Client: The target is an NAD-dependent epimerase/dehydratase: MLVSFGSYFEIGENSENRSFSENDLLLSMRRVPNAYCISKRLLSRYFSSVSDKASFLHFILPTIYSEYEDQNRLIPYMLRAIKNGEKLSFTSGEQVRQYLYVDEVPKIIEEAIDRHIPSGIYNIEGNETLSVKQIVCKLLEAYGIQPDVGMFGTAQRQDEGMKILRLDGSKLNSLIDHYCNHTILSVLGKYESFIRQT

The starting antibody Fv, with heavy (HC) and light (LC) chains each numbered sequentially, is: VH: EVQLLESGGGLVQPGGSLRLSCAASGFTFSDYTMSWVRQAPGKGLEWVSVINLDGDLTYYADSVKGRFTISRDNSKNTLYLQMNSLRAEDTAVYYCTTRKLRLYGPPKGYWGQGTLVTVSS VL: DIVMTQSPLSLPVTPGEPASISCRSSQSLLNFFGYQMLDWYLQKPGQSPQLLIYLASKRASGVPDRFSGSGSGTDFTLKISRVEAEDVGVYYCMQLLKYTRTFGQGTKLEIK

The predicted pose of the binder on its target:
């Protein structure tokens, strides 16, 4: 059994408030921002083209977060900048992403294998769908700080055309009973511990 | 001019319900975590409940958990407290309040004048 | 919940004399960023509470410099260097480290 991963960035540019199925993702002709996203899109379409000839599970991932993630990612950037007294700078903060804590992924895959789900392509739907602004506000509120509205709109980003990215995970969710136990707020202590070590 | 104006207090029998409202003006309501704080006659301040900016996180004191529901409508700049299964111990002046600890400036914080809830047979 | 304990609960003071109020928490109020998440409030007779001190030691806008806050971790103090008649009321400490905020019992300051 081969296990491989795609990215919901394969959807490409989108401003519609909707969820995307596996077929919606595979048929998307929307523009993607970079070569990494192109390569992920090609990989997912390859698995689609051989679905009747190979045994595989290809999982489309939402945004995965972890206390070990790149320091320039939103959560560690924000926590380190505030702790160091540095000025925060964000885009408009309106882009919406779907989030899943890294430790959920192996549990989902183990259950999928244990239940002998059919070979195919499966979205893994994250348990939190949030804008950048919502995440920033939730993090600040967890520390008793309320946001200043002037924090947003001061930075530029290359992926402005991907305003809303949401997976529809109903295909996988009909076959497994995994319950996600983590939220961004519930794992803040892990980020704190990691930042203190570095 | 900043104002927080509570309303909906009054006399209610034990087991009854009331809905308190707090109308906010003079500041950007949607930027503030909002709380209800109560004070029984002759007693100290007791925190009751808090709600975050967009209303998706709520917390309650153990004394009211399961009976009270905090909510907000940012389009109407209004905070609510639905109080069910009221008890004599819930008799108090209820304050709508907020405090903004700002990352880049002095805090802002506001209190309403309070609305009296009396729970009596 | 974090328990907040104030002392004294009643504080009669002669005008012009100093006053000191203690607040102790059941756990440290220091957050990840190094902030001491403690406020002091004054409720004057017949009025709503008002913020005096935030982050344990910083005066809120419009608060006279005779008010000062100090302390860290679990032990905090509010001091008034020279009590005036308008300082009469009940003083509360409050922790806001957790969303489940809690107040101290209050300290009633009265003029002798």
């Amino acid at each position: 059994m081969l296990v491989s991963f795609g990215s919901y960035f394969e959807i490409g540019e989108n401003s519609e408030n909707r969820s995307f199925s596996e077929n919606d993702l595979l048929l998307s002709m929307r523009r993607v921002p970079n070569a990494y996203c192109i390569s992920k899109r090609l990989l997912s379409r390859y698995f689609s083209s051989v679905s009747d000839k190979a045994s595989f599970l290809h999982f489309i991932l939402p945004t995965i977060y972890s206390e070990y993630e790149d320091q320039n990612r939103l959560i560690p950037y924000m926590l380190r900048a505030i702790k160091n007294g540095e000025k925060l700078s964000f885009t408009s903060g309106e882009q919406v992403r779907q989030y899943l804590y890294v430790d959920e992924v192996p549990k989902i895959i183990e259950e999928a294998i244990d239940r002998h789900i059919p070979s195919g392509i499966y979205n893994i739907e994250g348990n939190e769908t949030l804008s950048v602004k919502q995440i920033v506000c939730k993090l600040l509120e967890a520390y008793g700080i309320q946001p200043d509205v002037g924090m947003f709109g001061t930075a530029q980003r290359q992926d402005e055309g991907m305003k809303i990215l949401r997976l529809d995970g109903s295909k996988l969710n009909s076959l497994i009973d995994h319950y996600c136990n983590h939220t961004i707020l519930s794992v803040l202590g892990k980020y704190e511990s990691f930042i203190r070590q570095t | 001019e900043v104002q927080l104006l509570e309303s909906g207090g009054g006399l209610v029998q034990p087991g009854g319900s009331l809905r308190l409202s707090c109308a906010a003006s003079g500041f950007t309501f949607s930027d503030y975590t909002m709380s209800w704080v109560r004070q029984a006659p002759g007693k100290g301040l007791e925190w009751v409940s808090v709600i975050n900016l967009d209303g998706d996180l709520t917390y309650y004191a153990d004394s009211v958990k399961g009976r009270f529901t905090i909510s907000r409508d940012n389009s109407k700049n209004t905070l609510y407290l639905q109080m069910n299964s009221l008890r004599a111990e819930d008799t108090a002046v209820y304050y709508c309040t907020t405090r903004k600890l700002r990352l880049y400036g002095p805090p802002k914080g506001y209190w309403g004048q309070g609305t009296l809830v009396t729970v009596s047979s | 919940d974090i328990v907040m304990t104030q002392s004294p609960l009643s504080l009669p003071v002669t005008p012009g004399e100093p006053a000191s109020i203690s607040c102790r928490s059941s756990q440290s109020l220091l957050n990840f960023f190094g902030y001491q998440m403690l406020d002091w409030y004054l409720q004057k007779p017949g009025q709503s509470p008002q913020l005096l001190i935030y982050l344990a030691s910083k005066r809120a806008s419009g608060v006279p410099d005779r008010f000062s806050g100090s302390g860290s971790g679990t032990d905090f103090t509010l001091k008034i260097s020279r009590v005036e008649a308008e300082d009469v009321g009940v003083y509360y400490c409050m922790q806001l480290l957790k969303y489940t905020r809690t107040f101290g019992q209050g300290t009633k300051l009265e003029i002798k």

Consultant: All structures and binding outcomes here are computed predictions rather than measurements.

Client: What happens with HC Y104→W, LC F32→N and LC F33→V?

Consultant: This candidate is predicted to diminish binding greatly, and cannot be placed reliably. Originally, HC Y104 hydrogen-bonds to the target's L88 backbone, LC F32 rests against target K83, E192, I195 and R196, and LC F33 covers a largely hydrophobic patch including L79, I82 and I145. No single mutation can be blamed.

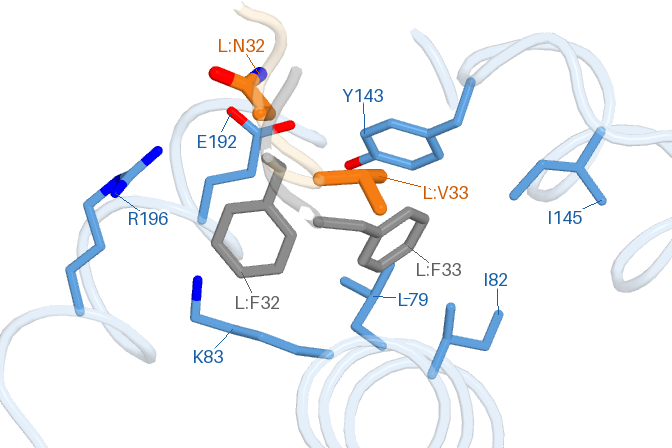
LC F32→N and F33→V overlaid on the earlier pose near target I82, K83 and R196, with old side chains gray, new ones orange and target residues blue. These views use one predicted model apiece and draw its polar contacts as dashes; the text follows the consensus of the predictions, so the two can differ.

Client: And HC K100→Q?

Consultant: It is predicted to be beneficial and becomes the running best. The lysine lies against target Q146, whereas the uncharged glutamine has no persistent contact here, so the contacts don't explain the gain.

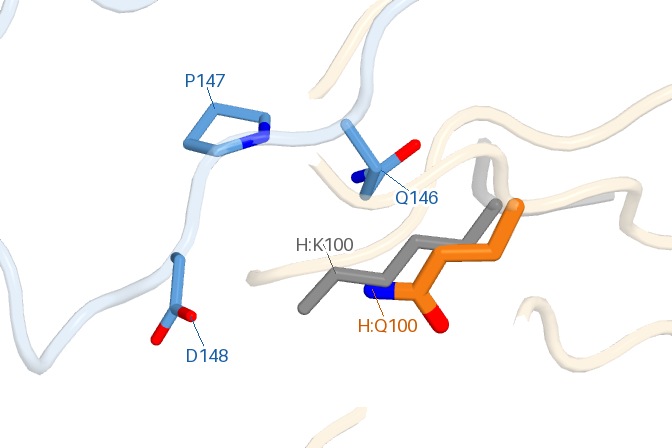
HC K100→Q near target Q146, P147 and D148.

Client: What about LC F32→V?

Consultant: The prediction is strongly deleterious, with no dependable bound structure. Small, branched valine probably cannot replace the ring's broad contact with target I195 and the long side chains of K83, E192 and R196.

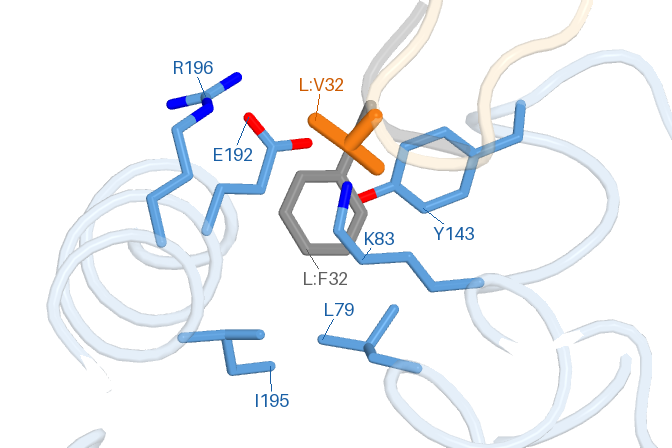
LC F32→V overlaid on the earlier pose beside target K83, E192, I195 and R196.

Client: How does HC D31→L with HC N52→S fare?

Consultant: The pair is predicted to boost binding and is carried forward. HC position 31 keeps its backbone hydrogen bond to target Q146, and HC S52, like the asparagine, only grazes target E141. LC Y99 loses hydrogen bonds to the target backbone, so the benefit has no obvious source in the contacts.

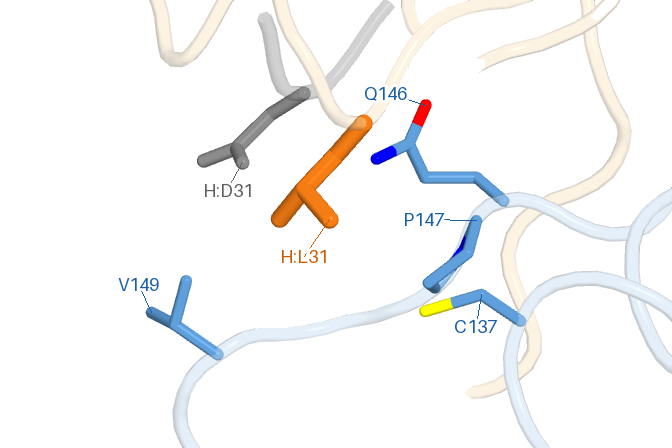
HC D31→L near target Q146, P147 and V149.

Client: And HC S52→H?

Consultant: That is predicted to diminish binding, so serine stays. The larger histidine presses against target E141, and LC Y99 regains a hydrogen bond to that residue's backbone. These added contacts leave the decline unexplained.

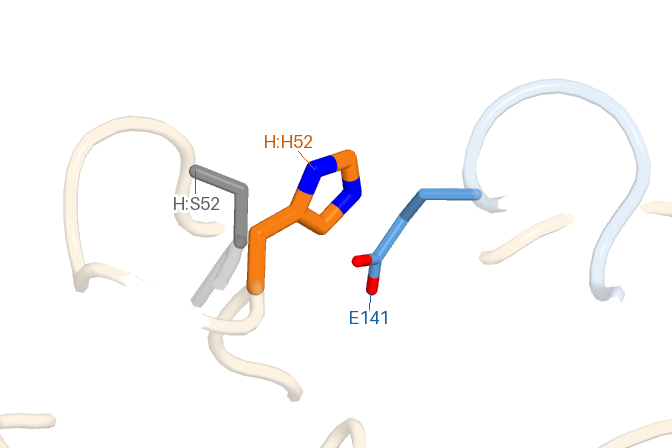
HC S52→H beside target E141.

Client: What do HC L31→F and HC L103→S do?

Consultant: Together they are predicted to be highly deleterious. HC F31 adds packing against target P147, D148 and V149, but HC S103 gives up leucine's hold on target I82 and I145. HC L101 also loses its backbone hydrogen bonds to target G144 and Q146. Removing a hydrophobic anchor may loosen CDR-H3, though neither mutation is isolated.

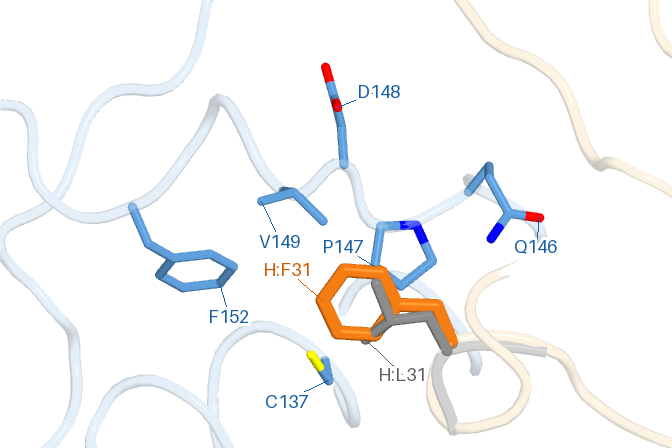
HC L31→F near target P147, D148 and V149.

Client: What about LC F32→N with LC F33→M?

Consultant: Predicted binding diminishes sharply, and no trustworthy pose emerges. Both rings around target K83 are gone. Methionine remains hydrophobic, but pairing it with a small polar asparagine apparently cannot reproduce their packing.

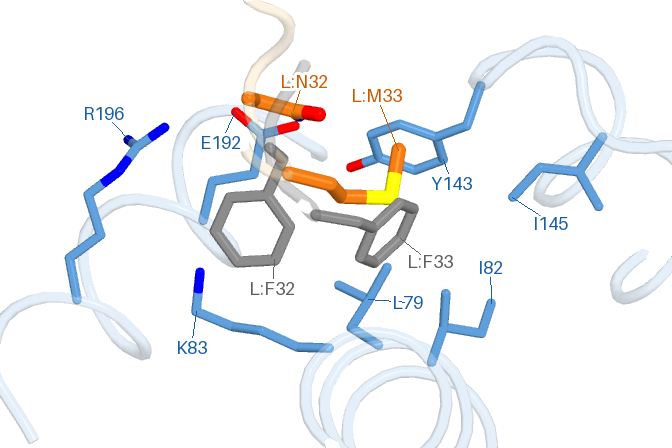
LC F32→N and F33→M overlaid on the earlier pose near target L79, K83 and Y143.

Client: And HC L53→V with LC N31→G?

Consultant: This candidate is predicted to be strongly deleterious. The shorter valine keeps leucine's contacts with target E141 but misses C137 and P147. Glycine gives up a faint contact with target Y143 and may make CDR-L1 more flexible. HC Y104 also loses contact with target M151. Either mutation could be responsible.

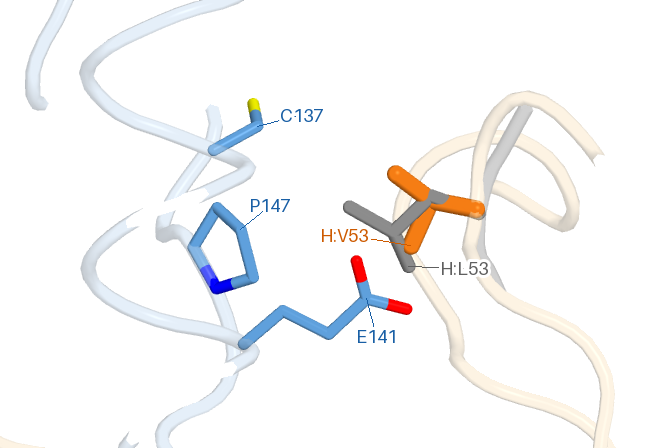
HC L53→V beside target C137, E141 and P147.

Client: How about HC L53→K alone?

Consultant: It is predicted to diminish binding, leaving the running best unchanged. Lysine keeps the backbone hydrogen bond and packing with target E141, but forms no salt bridge despite their opposite charges. Losing leucine's nonpolar contact with target C137 and P147 is a plausible cost.

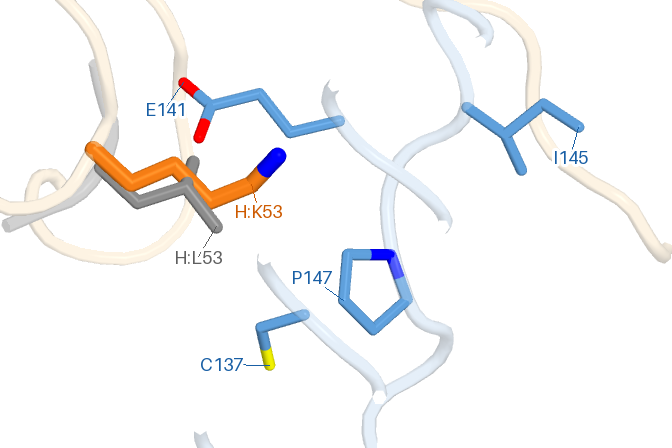
HC L53→K near target C137, E141 and P147.

Client: What comes of HC L53→R with LC F32→Y?

Consultant: They are predicted to diminish binding greatly. Arginine preserves leucine's contacts. Tyrosine reaches target L79 but loses the packing on I195 and the backbone hydrogen bond to K83. That suggests its added hydroxyl fits poorly, although arginine's charge could also contribute.

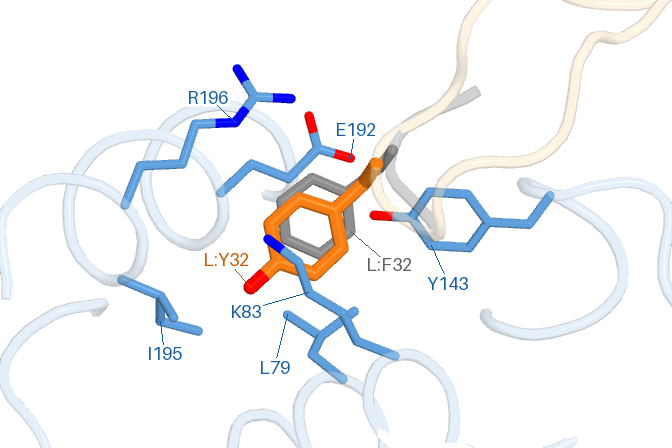
LC F32→Y among target L79, K83, I195 and R196.

Client: And HC T33→L, L101→V and R102→T?

Consultant: The combination is predicted to be beneficial, and all three join the running best. HC L33 trades threonine's hydrogen bond to target E141 for packing. HC V101 retains the backbone hydrogen bonds to target G144 and Q146 and the contact with I145, while HC T102 only brushes Q146, where arginine packed. LC M37 gains contact with target G144. The credit cannot be divided among them.

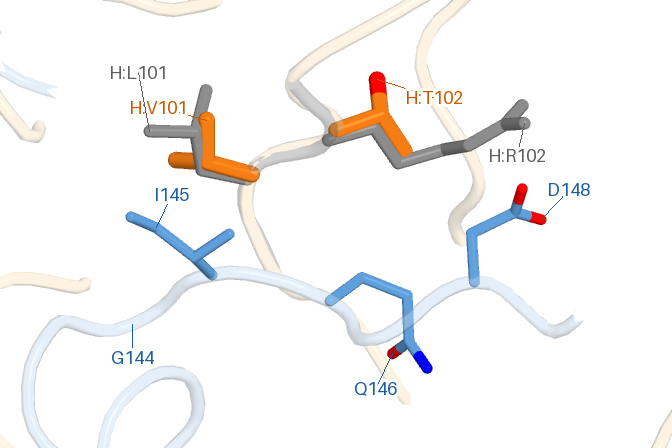
HC L101→V and R102→T beside target G144, I145 and Q146.

Client: What about HC T28→I, L31→Y and L103→V?

Consultant: A strongly deleterious effect is predicted. HC position 28 still only skims target V149, and HC Y31 adds contact with P147. HC V103 keeps target I145 but no longer reaches I82. As with serine there, losing I82 may be the cost, but both candidates also put an aromatic ring at HC position 31.

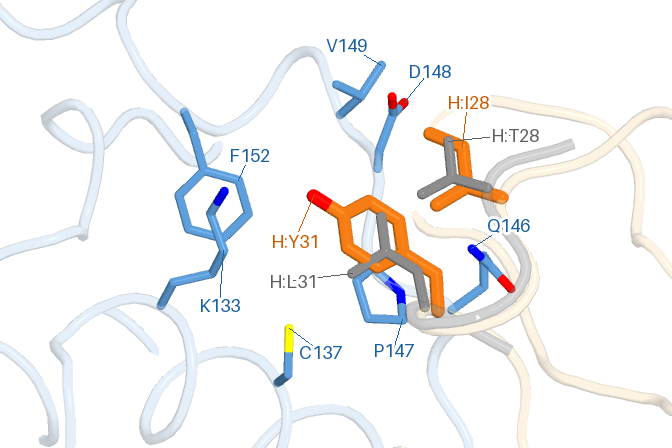
HC T28→I and L31→Y near target Q146, P147 and V149.

Client: How do LC N31→I, F32→Q and M37→H fare?

Consultant: They are predicted to diminish binding severely, leaving the pose uncertain. In the running best, LC N31 grazes target Y143 and LC M37 meets G144. Losing the LC F32 ring is the likeliest cause, given the result with valine alone, though the other mutations may matter.

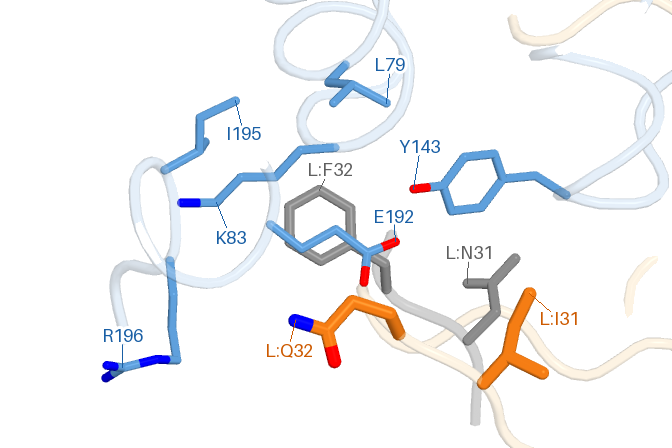
LC N31→I and F32→Q overlaid on the earlier pose near target K83, Y143 and I195.

Client: And HC L53→F with LC Y35→W?

Consultant: This pair is predicted to boost binding and is kept. HC F53 packs against target C137 and K138, retaining the backbone hydrogen bond to E141. Where tyrosine hardly reaches target I82, the larger LC W35 covers both I82 and I145. HC Q100 gains packing on target E141 and a hydrogen bond to Q146, although HC V101 loses target I145 and LC M37 loses G144. Fuller hydrophobic coverage plausibly helps, through either ring or both.

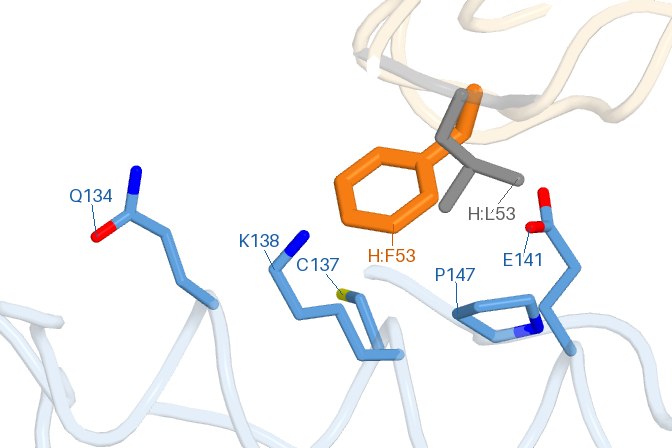
HC L53→F beside target C137, K138 and E141.

Client: Which design is best overall?

Consultant: That last candidate, predicted to bind far better than the start. It carries HC D31→L, T33→L, N52→S, L53→F, K100→Q, L101→V and R102→T, plus LC Y35→W: VH: EVQLLESGGGLVQPGGSLRLSCAASGFTFSLYLMSWVRQAPGKGLEWVSVISFDGDLTYYADSVKGRFTISRDNSKNTLYLQMNSLRAEDTAVYYCTTRQVTLYGPPKGYWGQGTLVTVSS VL: DIVMTQSPLSLPVTPGEPASISCRSSQSLLNFFGWQMLDWYLQKPGQSPQLLIYLASKRASGVPDRFSGSGSGTDFTLKISRVEAEDVGVYYCMQLLKYTRTFGQGTKLEIK

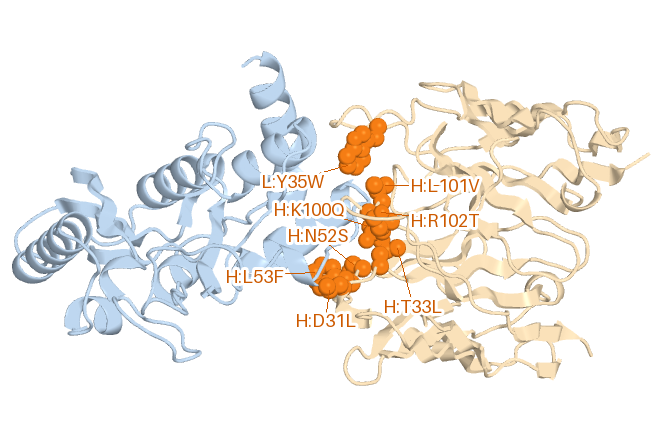
The final complex, with the target pale blue, the binder pale orange and side chains that differ from the start as orange spheres.

Client: What does this target want from a binder?

Consultant: The predictions favor substantial hydrophobic side chains over target I82 and I145, supplied by LC F33, LC W35 and HC L103. They also favor phenylalanine at LC position 32, against target K83, E192, I195 and R196. Every candidate replacing it fares far worse, though only valine is tried alone.

At HC position 53, they favor a large nonpolar residue reaching target C137. The favored design also pairs the HC V101 backbone with target G144 and Q146, hydrogen-bonds HC Q100 to Q146 and HC Y104 to the L88 backbone, and sets HC L33 and LC Y99 against target E141. Acidic HC D54 and D56 form salt bridges with target K138, although neither is varied.

The predictions argue against histidine at HC position 52 and lysine at 53. Less certainly, because the mutations come in groups, they disfavor shortening HC L53 or L103 and removing the LC F33 ring.